User: The target is a PAS domain-containing protein, with this sequence: MTDINLKGGKLSIEQLNTIFETIPVEFDFVDENDIIRWSSANRHRLFKRTDADLGKHVLEVHPGHSQNHVKQVLHDMHSGDRDSISIMIKHHGQPVNIAFYALRDDQNKYLGCVEVTQDVSKQQAKGSFWRNIMQVLHKK
The starting binder is a nanobody: DVQLQESGGGLVQAGGSLRLSCAASGSTISKRATGWWRQAPGKEREFVARIFGEDFKYLADSVKGRFTISIDSAENTLALQMNRLKPEDTAVYYCFAASYDEYWGQGTQVTVSS

Here is the predicted structure of the unmutated complex.
């Protein structure tokens, strides 16, 4: 049987892989031990991941200045004090949103954390468009 | 292959202390998420403590303030200092290490008498 039963329906493994290859959102999953177990195989990744990253602790791929922030976010997610956080950074001149979401089962047991990364240039351009329209409307 | 060898279990009176040790071979313990789980008779295995590096630690609420987890990088060993022990801490304690694969020790019995 090649189908995976999910809440909300069924997908083949091929359909599931193709969804993550196609959409312009990157996912990186760390388990309850903060170990990288899966990364989406997007056709065009902002932050490249290889099979060599699987099995690494998430702090190994967030070195330097950001590591203390990642430590605090992880600590808060493990304790239950935080369910999510997002930050905006510049990556190669583009606005990139990086969000972390705690994953919990029906008994509220911590299953791990997913990092969600997206280039939001198009979204910011739409916001600038509406801001410019509002400025034109108020010039009078 | 990573191999884990536990020591330090035993019988102790309530209010007492015990120190568990876990020697690792086949990998550098500070580069892994390592820690301790325990299993009481008739219960599911439950999380006790985890450490990465020397300073990123997490302990279960039931043992916070009583247990301390640490790594000796020079000896490549993991330790669990257990203070103010209670009868409900009675369990088999398992050392674990997680990377690409998960590795488990054989377990060491801790018995806390009232």
């Amino acid at each position: 049987m090649t189908d995976i039963n999910l809440k909300g329906g069924k997908l083949s493994i091929e359909q599931l892989n193709t969804i993550f290859e196609t959409i312009p959102v990157e996912f990186d999953f760390v388990d309850e031990n903060d170990i990288i177990r899966w990364s989406s195989a997007n056709r065009h990744r902002l932050f490249k991941r290889t099979d060599a990253d699987l099995g690494k602790h998430v702090l190994e791929v967030h070195p330097g200045h950001s590591q203390n922030h990642v430590k605090q976010v992880l600590h808060d997610m493990h304790s239950g004090d935080r369910d999510s956080i997002s930050i905006m950074i510049k990556h190669h001149g583009q606005p990139v949103n990086i969000a972390f979401y705690a994953l919990r089962d029906d008994q509220n047991k911590y299953l791990g954390c997913v990092e969600v990364t997206q280039d939001v240039s198009k979204q910011q351009a739409k916001g600038s468009f509406w801001r410019n329209i509002m400025q034109v409307l108020h010039k009078k | 292959d990573v191999q884990l060898q536990e020591s330090g279990g035993g019988l102790v009176q309530a209010g007492g202390s015990l120190r568990l040790s876990c020697a690792a071979s086949g990998s550098t313990i500070s580069k892994r998420a390592t820690g301790w789980w325990r299993q009481a008779p008739g219960k599911e295995r439950e999380f006790v403590a985890r450490i990465f590096g020397e300073d990123f630690k997490y302990l279960a609420d039931s043992v916070k303030g009583r247990f301390t987890i640490s790594i000796d990088s020079a000896e490549n060993t993991l330790a669990l200092q257990m203070n103010r022990l209670k009868p409900e801490d009675t369990a088999v304690y398992y050392c674990f290490a997680a990377s690409y694969d998960e590795y488990w020790g054989q377990g060491t019995q801790v018995t806390v008498s009232s």
How does it sit on the target?

Reply: All structures and binding effects here are computed predictions, not measurements. Numbering runs sequentially along each chain, without an antibody scheme.

In CDR2, the binder's F52 and F56 lie against target H57 and L59, with F56 also reaching K71 and L74. Its D55 forms a salt bridge with target K71, and its Y58 rests on target H78 and S79. Binder R50 hydrogen-bonds to target H78 and the backbone of E32. From CDR1, A33 touches target N33 and I35. In CDR3, the backbones of S99 and Y100 hydrogen-bond to target R37, while E102 pairs with that arginine near target D31.

User: How does A33→V in CDR1 look for binding?

Reply: Unremarkable, with predicted binding about unchanged. Alanine touches target N33 and I35, whereas the larger valine touches I35 and H57. Binder R50 also gains a salt bridge with target D34. There seems to be room for a branched side chain, but the starting design remains the current lead.

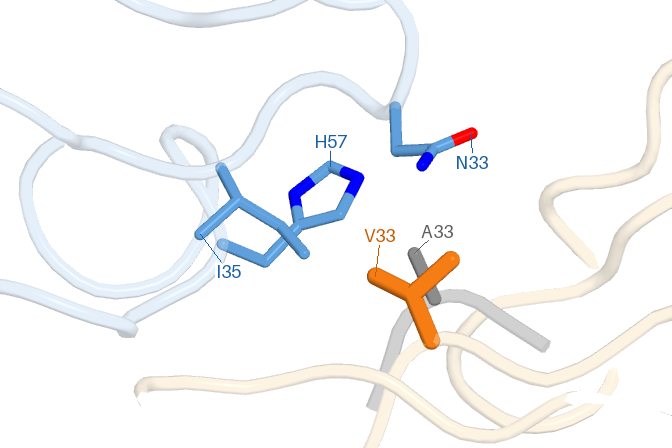
A33→V beside target N33, I35 and H57, with the old side chain gray, the new one orange and target residues blue. In every panel, a dashed line is a polar contact in that particular model; the discussion ignores those that don't recur across predictions.

User: Following K57→I in CDR2, how does the binder compare with the current lead?

Reply: It is predicted to bind comparably. Lysine and isoleucine both only graze target H75, which may be why removing the charge matters little. The binder's E102 loses its salt bridge with target R37 at no evident cost. The edit is not kept.

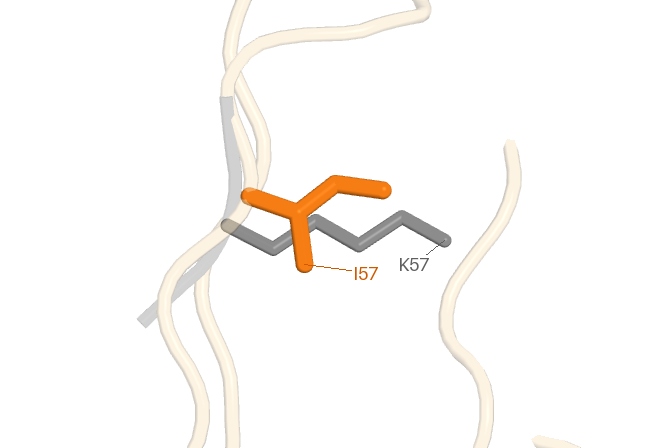
K57→I, with no target residue near enough to be drawn.

User: How would you describe the impact of E102→K in CDR3?

Reply: Positive, according to the prediction. Glutamate pairs with target R37 but sits near the like charge of D31. Lysine removes that repulsion and forms a salt bridge with target E32, so a positive charge probably suits this acidic stretch better. Binder Y100 also settles against target R37 and G55, though S99 loses its backbone hydrogen bond and A33 leaves target I35. This becomes the current lead.

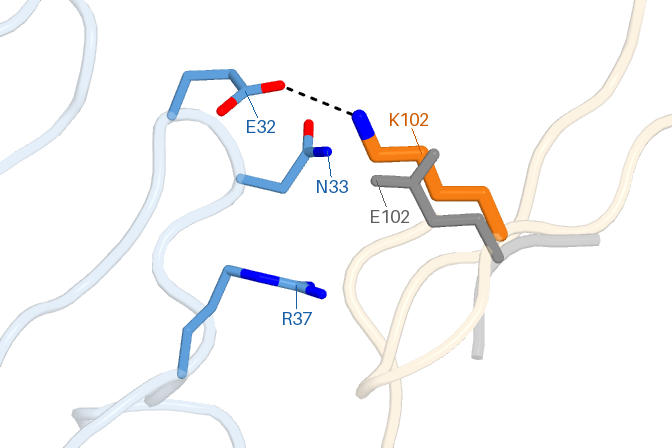
E102→K with target E32, N33 and R37.

User: How do R50→W, F52→Y and Y58→G together look for binding?

Reply: Very poor: predicted binding deteriorates sharply. In the current lead, R50 hydrogen-bonds to target E32, N33 and H78, F52 lies against H57, L59 and E60, and Y58 against H75 and H78. The candidate cannot be placed reliably on the target, so its contacts are unknown. Losing both arginine's polar group and the ring at 58 could be costly, but no single edit can be blamed. All are dropped.

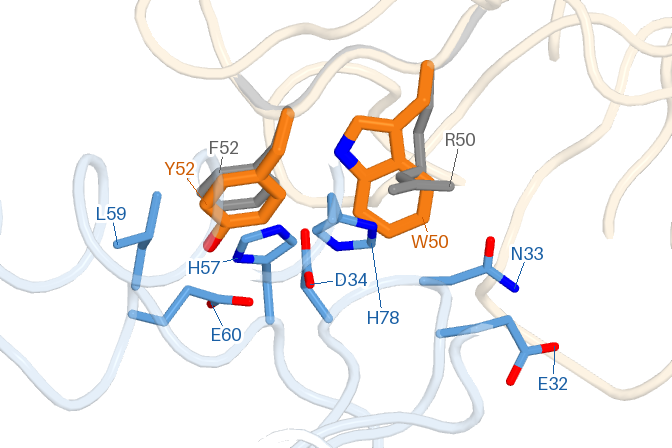
R50→W and F52→Y laid onto the earlier pose, with target E32, N33, D34, H57, L59, E60 and H78.

User: After R32→L in CDR1, how does the binder compare?

Reply: It is predicted to bind better. Neither arginine nor leucine keeps a steady contact with the target. Elsewhere, binder Y58 gains contact with target S79 but loses a hydrogen bond to the H75 backbone, and binder R50 no longer lies against target N33. These changes do not explain the gain. The current lead now carries R32→L and E102→K.

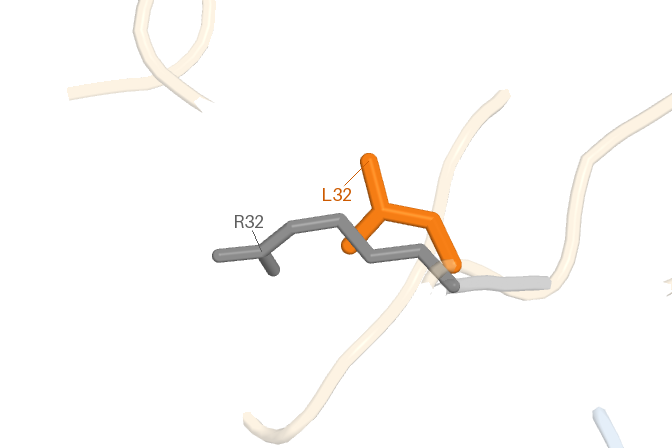
R32→L, with no target residue close enough to show.

User: What is the impact of combining R50→Q, A98→P and Y100→L?

Reply: Negative, most likely, and the modelled pose shifts. At 50, arginine's hydrogen bond to target H78 gives way to glutamine contacts with I35 and the N33 backbone. At 98, alanine touches target N33, while proline meets I35 and G55. Y100 has backbone hydrogen bonds with target R37 and rests against R37, L54 and G55, but leucine holds no lasting contact. New contacts from binder F47 and Y58 apparently fail to compensate. The edits cannot be judged separately, and none is kept.

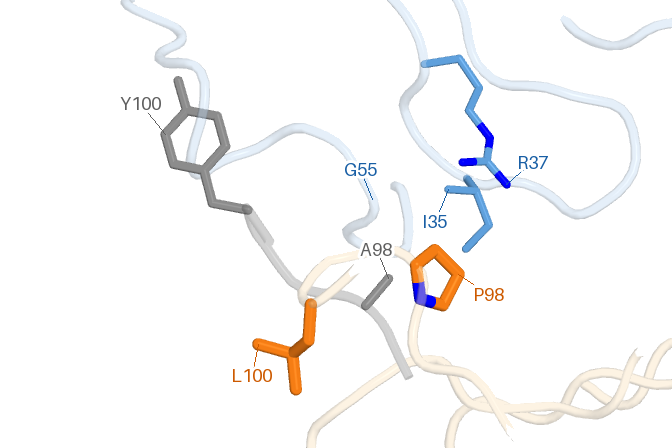
Y100→L and A98→P, with the old binder laid onto the new pose beside target I35, R37 and G55.

User: How does D55→N in CDR2 look?

Reply: Unremarkable, with computed binding much the same. Aspartate forms a salt bridge with target K71, which the neutral asparagine only brushes. The pair seems to add little, perhaps because water competes for both charges. The current lead keeps D55.

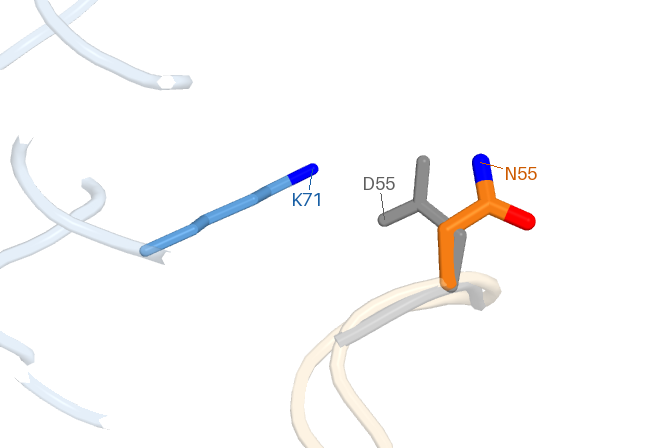
D55→N beside target K71.

User: Following Y58→F in CDR2, how does the binder compare?

Reply: It binds comparably in the prediction. Tyrosine lies against target H75, H78 and S79. Phenylalanine loses S79 but retains the histidines, suggesting that the hydroxyl is dispensable. The current lead is unchanged.

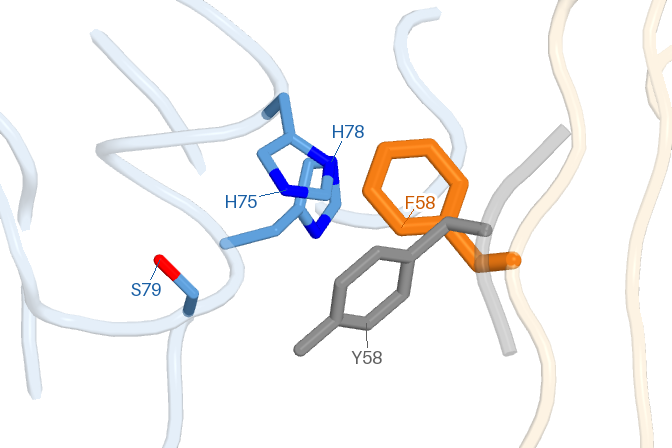
Y58→F with target H75, H78 and S79.

User: How would you describe the effect of S99→V in CDR3?

Reply: Negative, by the prediction. Serine and valine both make only glancing contact with target I35, R37 and G55, while binder F96 loses target N33 and binder Y58 loses S79. The branched, nonpolar side chain may disturb the loop without adding useful contact. Serine stays.

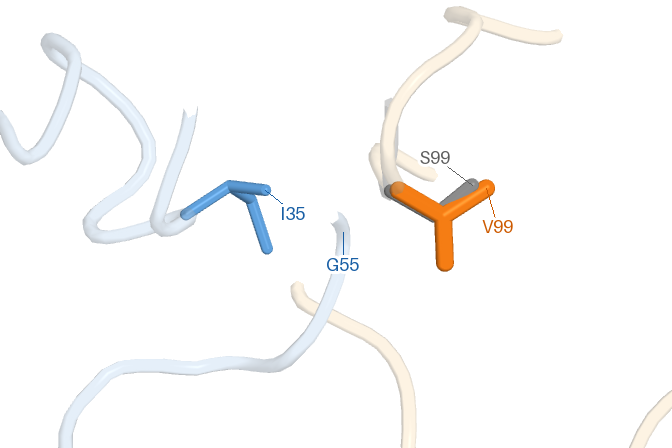
S99→V near target I35 and G55.

User: How does F52→Y look on its own?

Reply: Unremarkable, with no clear change in predicted binding. Tyrosine keeps phenylalanine's contacts with target H57 and L59 but loses E60, and binder Y58 loses target S79. Either ring seems to serve, so this edit alone is unlikely to account for the earlier large drop. The current lead keeps F52.

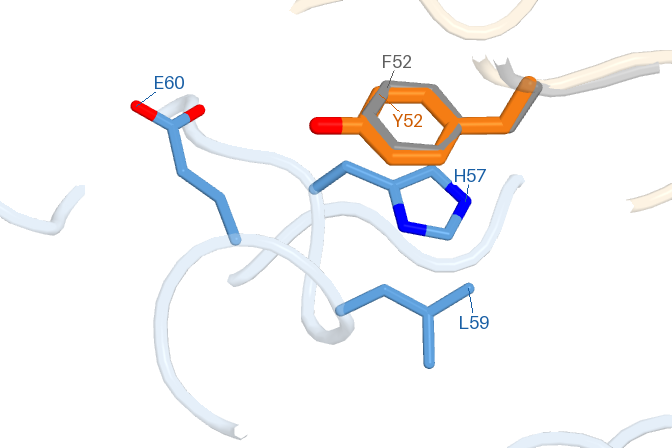
F52→Y with target H57, L59 and E60.

User: With A33→V, K57→I and Y58→F together, how does the binder compare?

Reply: It is predicted to bind better. Valine trades alanine's contact with target N33 for I35 and H57. Isoleucine skims target H75, where lysine has no steady contact, and phenylalanine keeps H75 and H78 while giving up S79. Binder R50 gains a salt bridge with target D34, plus a hydrogen bond and close contact with N33.

Each edit is about neutral alone, although the first two are tested singly only on the starting design. Small benefits may add up, but the credit belongs to the set, which joins the current lead.

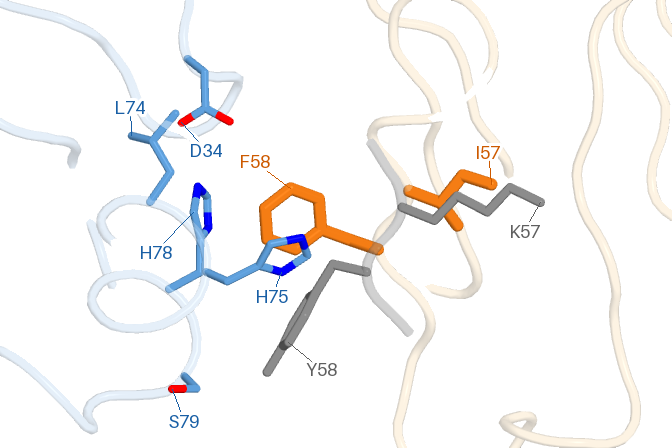
Y58→F and K57→I with target D34, L74, H75, H78 and S79.

User: What is the impact of F52→W, F58→D and K102→E together?

Reply: Strongly negative in the prediction, with a shifted pose. Tryptophan retains the contacts with target H57, L59 and E60. Aspartate replaces the ring against target H75 and H78 with a hydrogen bond to H75, and sits near the negative D34. Glutamate at 102 swaps target E32 for R37 and again approaches D31. Binder R50 loses its bridge to target D34, and Y100 a hydrogen bond to R37. Adding negative charge near these acidic residues is a plausible cause, though the blame cannot be divided. The current lead stands.

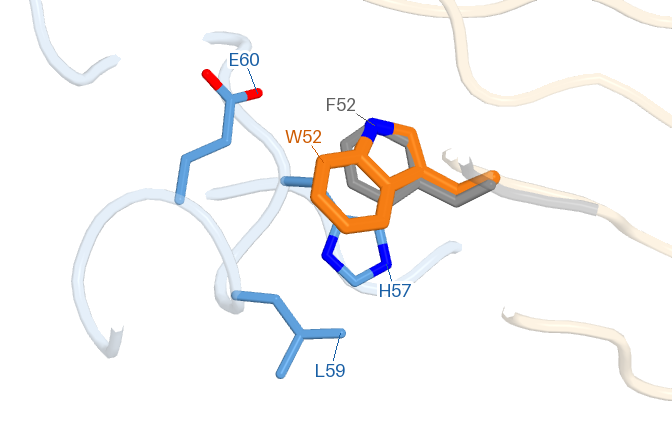
F52→W with target H57, L59 and E60.

User: How does F58→N look for binding?

Reply: Poor; predicted binding deteriorates. Phenylalanine rests against target H75 and H78, which the smaller, polar asparagine hardly reaches. Binder R50 also loses its salt bridge with target D34. A broad ring probably suits the histidines better, and F58 stays.

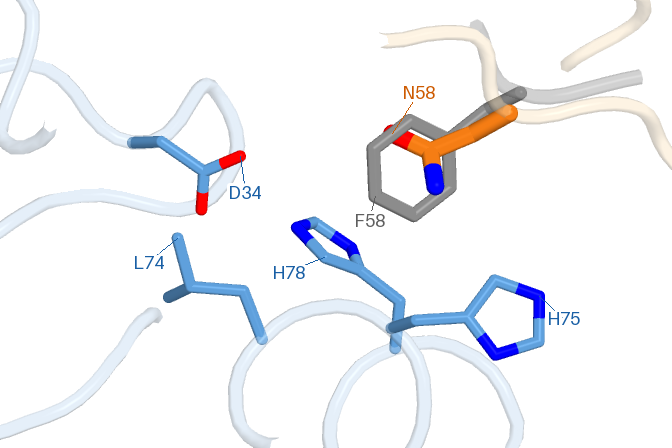
F58→N with target D34, L74, H75 and H78.

User: Following S99→F, how does the binder compare?

Reply: It is expected to bind worse. Serine lightly touches target I35, R37 and G55, whereas phenylalanine presses on G55. Binder R50 and A98 both lose their hold on target N33. As with valine, a larger nonpolar residue here seems to unsettle other contacts, so the edit is dropped.

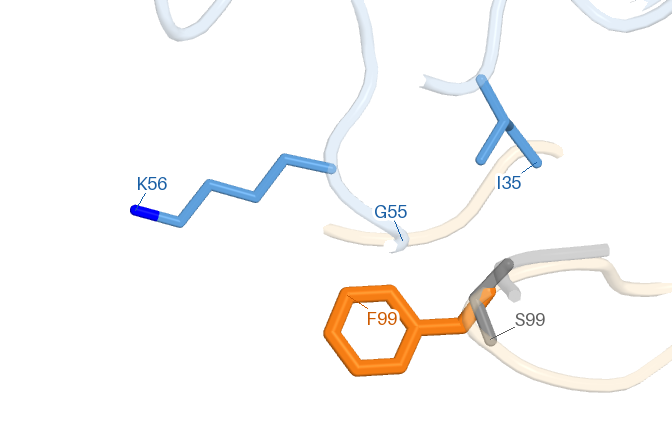
S99→F near target I35, G55 and K56.

User: How would you describe the impact of F58→D alone?

Reply: Negative, most likely. Aspartate hydrogen-bonds to target H75, but gives up the ring's contact with the histidines and brings a like charge near D34. Binder R50 loses target N33 and the E32 backbone. Since neutral asparagine also lowers predicted binding, the missing ring probably matters apart from any repulsion. The drop is smaller than with F52→W and K102→E added, so one or both likely contribute there. F58 is retained.

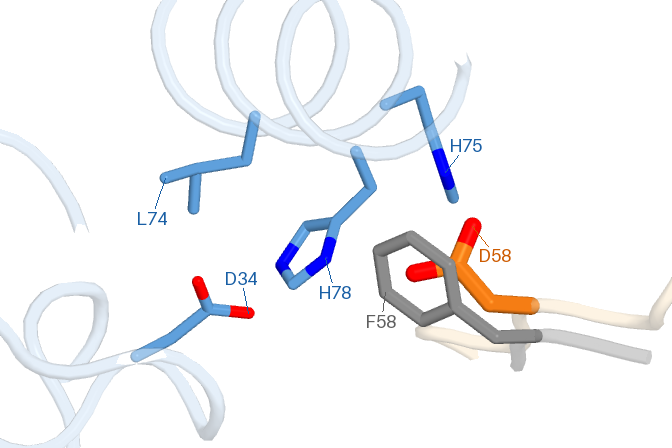
F58→D with target D34, L74, H75 and H78.

User: How does F52→V look for binding?

Reply: Very poor, with a large predicted loss. Phenylalanine spans target H57, L59 and E60, while valine reaches only H57. Binder R50 again loses target N33 and the E32 backbone. Given that tyrosine is tolerated, the position seems to need a ring's size and reach, and hydrophobicity alone is not enough. The edit is not kept.

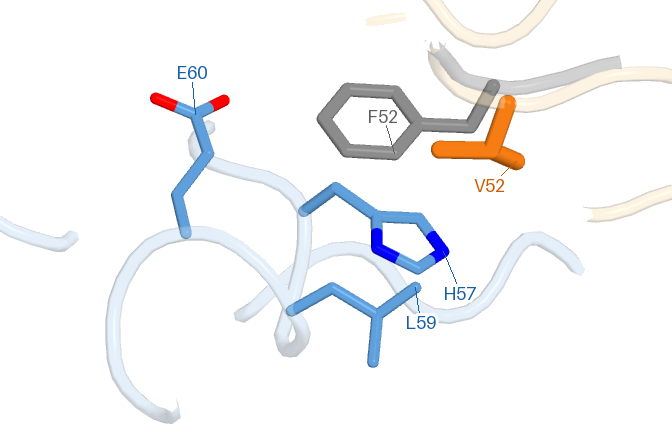
F52→V with target H57, L59 and E60.

User: Which design is best overall?

Reply: The one carrying R32→L, A33→V, K57→I, Y58→F and E102→K: DVQLQESGGGLVQAGGSLRLSCAASGSTISKLVTGWWRQAPGKEREFVARIFGEDFIFLADSVKGRFTISIDSAENTLALQMNRLKPEDTAVYYCFAASYDKYWGQGTQVTVSS

It is predicted to bind far better than the starting design, with moderate confidence in the modelled interface.

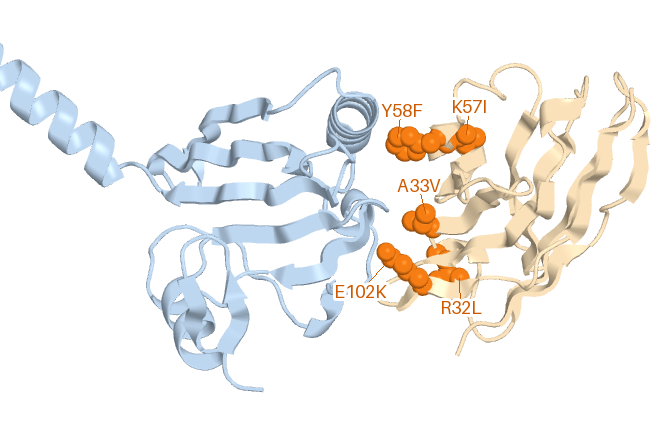
The final complex, with the target pale blue, the binder pale orange and side chains that differ from the start as orange spheres.

User: What does this target want from a binder?

Reply: The predictions favor aromatic rings in CDR2: phenylalanine or tyrosine at 52 against target H57 and L59, and at 58 against target H75 and H78. They also favor positive charge facing the acidic stretch around target D31 to D34, where binder K102 pairs with E32 and R50 with D34. R50 and Y100, which holds target R37, look important but change only in combinations. Binder F56 lies against target L59 and L74 and is never varied.

The best design also has L32, whose benefit is unexplained, and V33 and I57, which help only as part of a set with F58. The charge at binder 55 appears optional. The predictions argue against shrinking the rings at binder 52 or 58, placing acidic residues at 58 or 102, and replacing the small, polar S99 with a larger hydrophobic residue.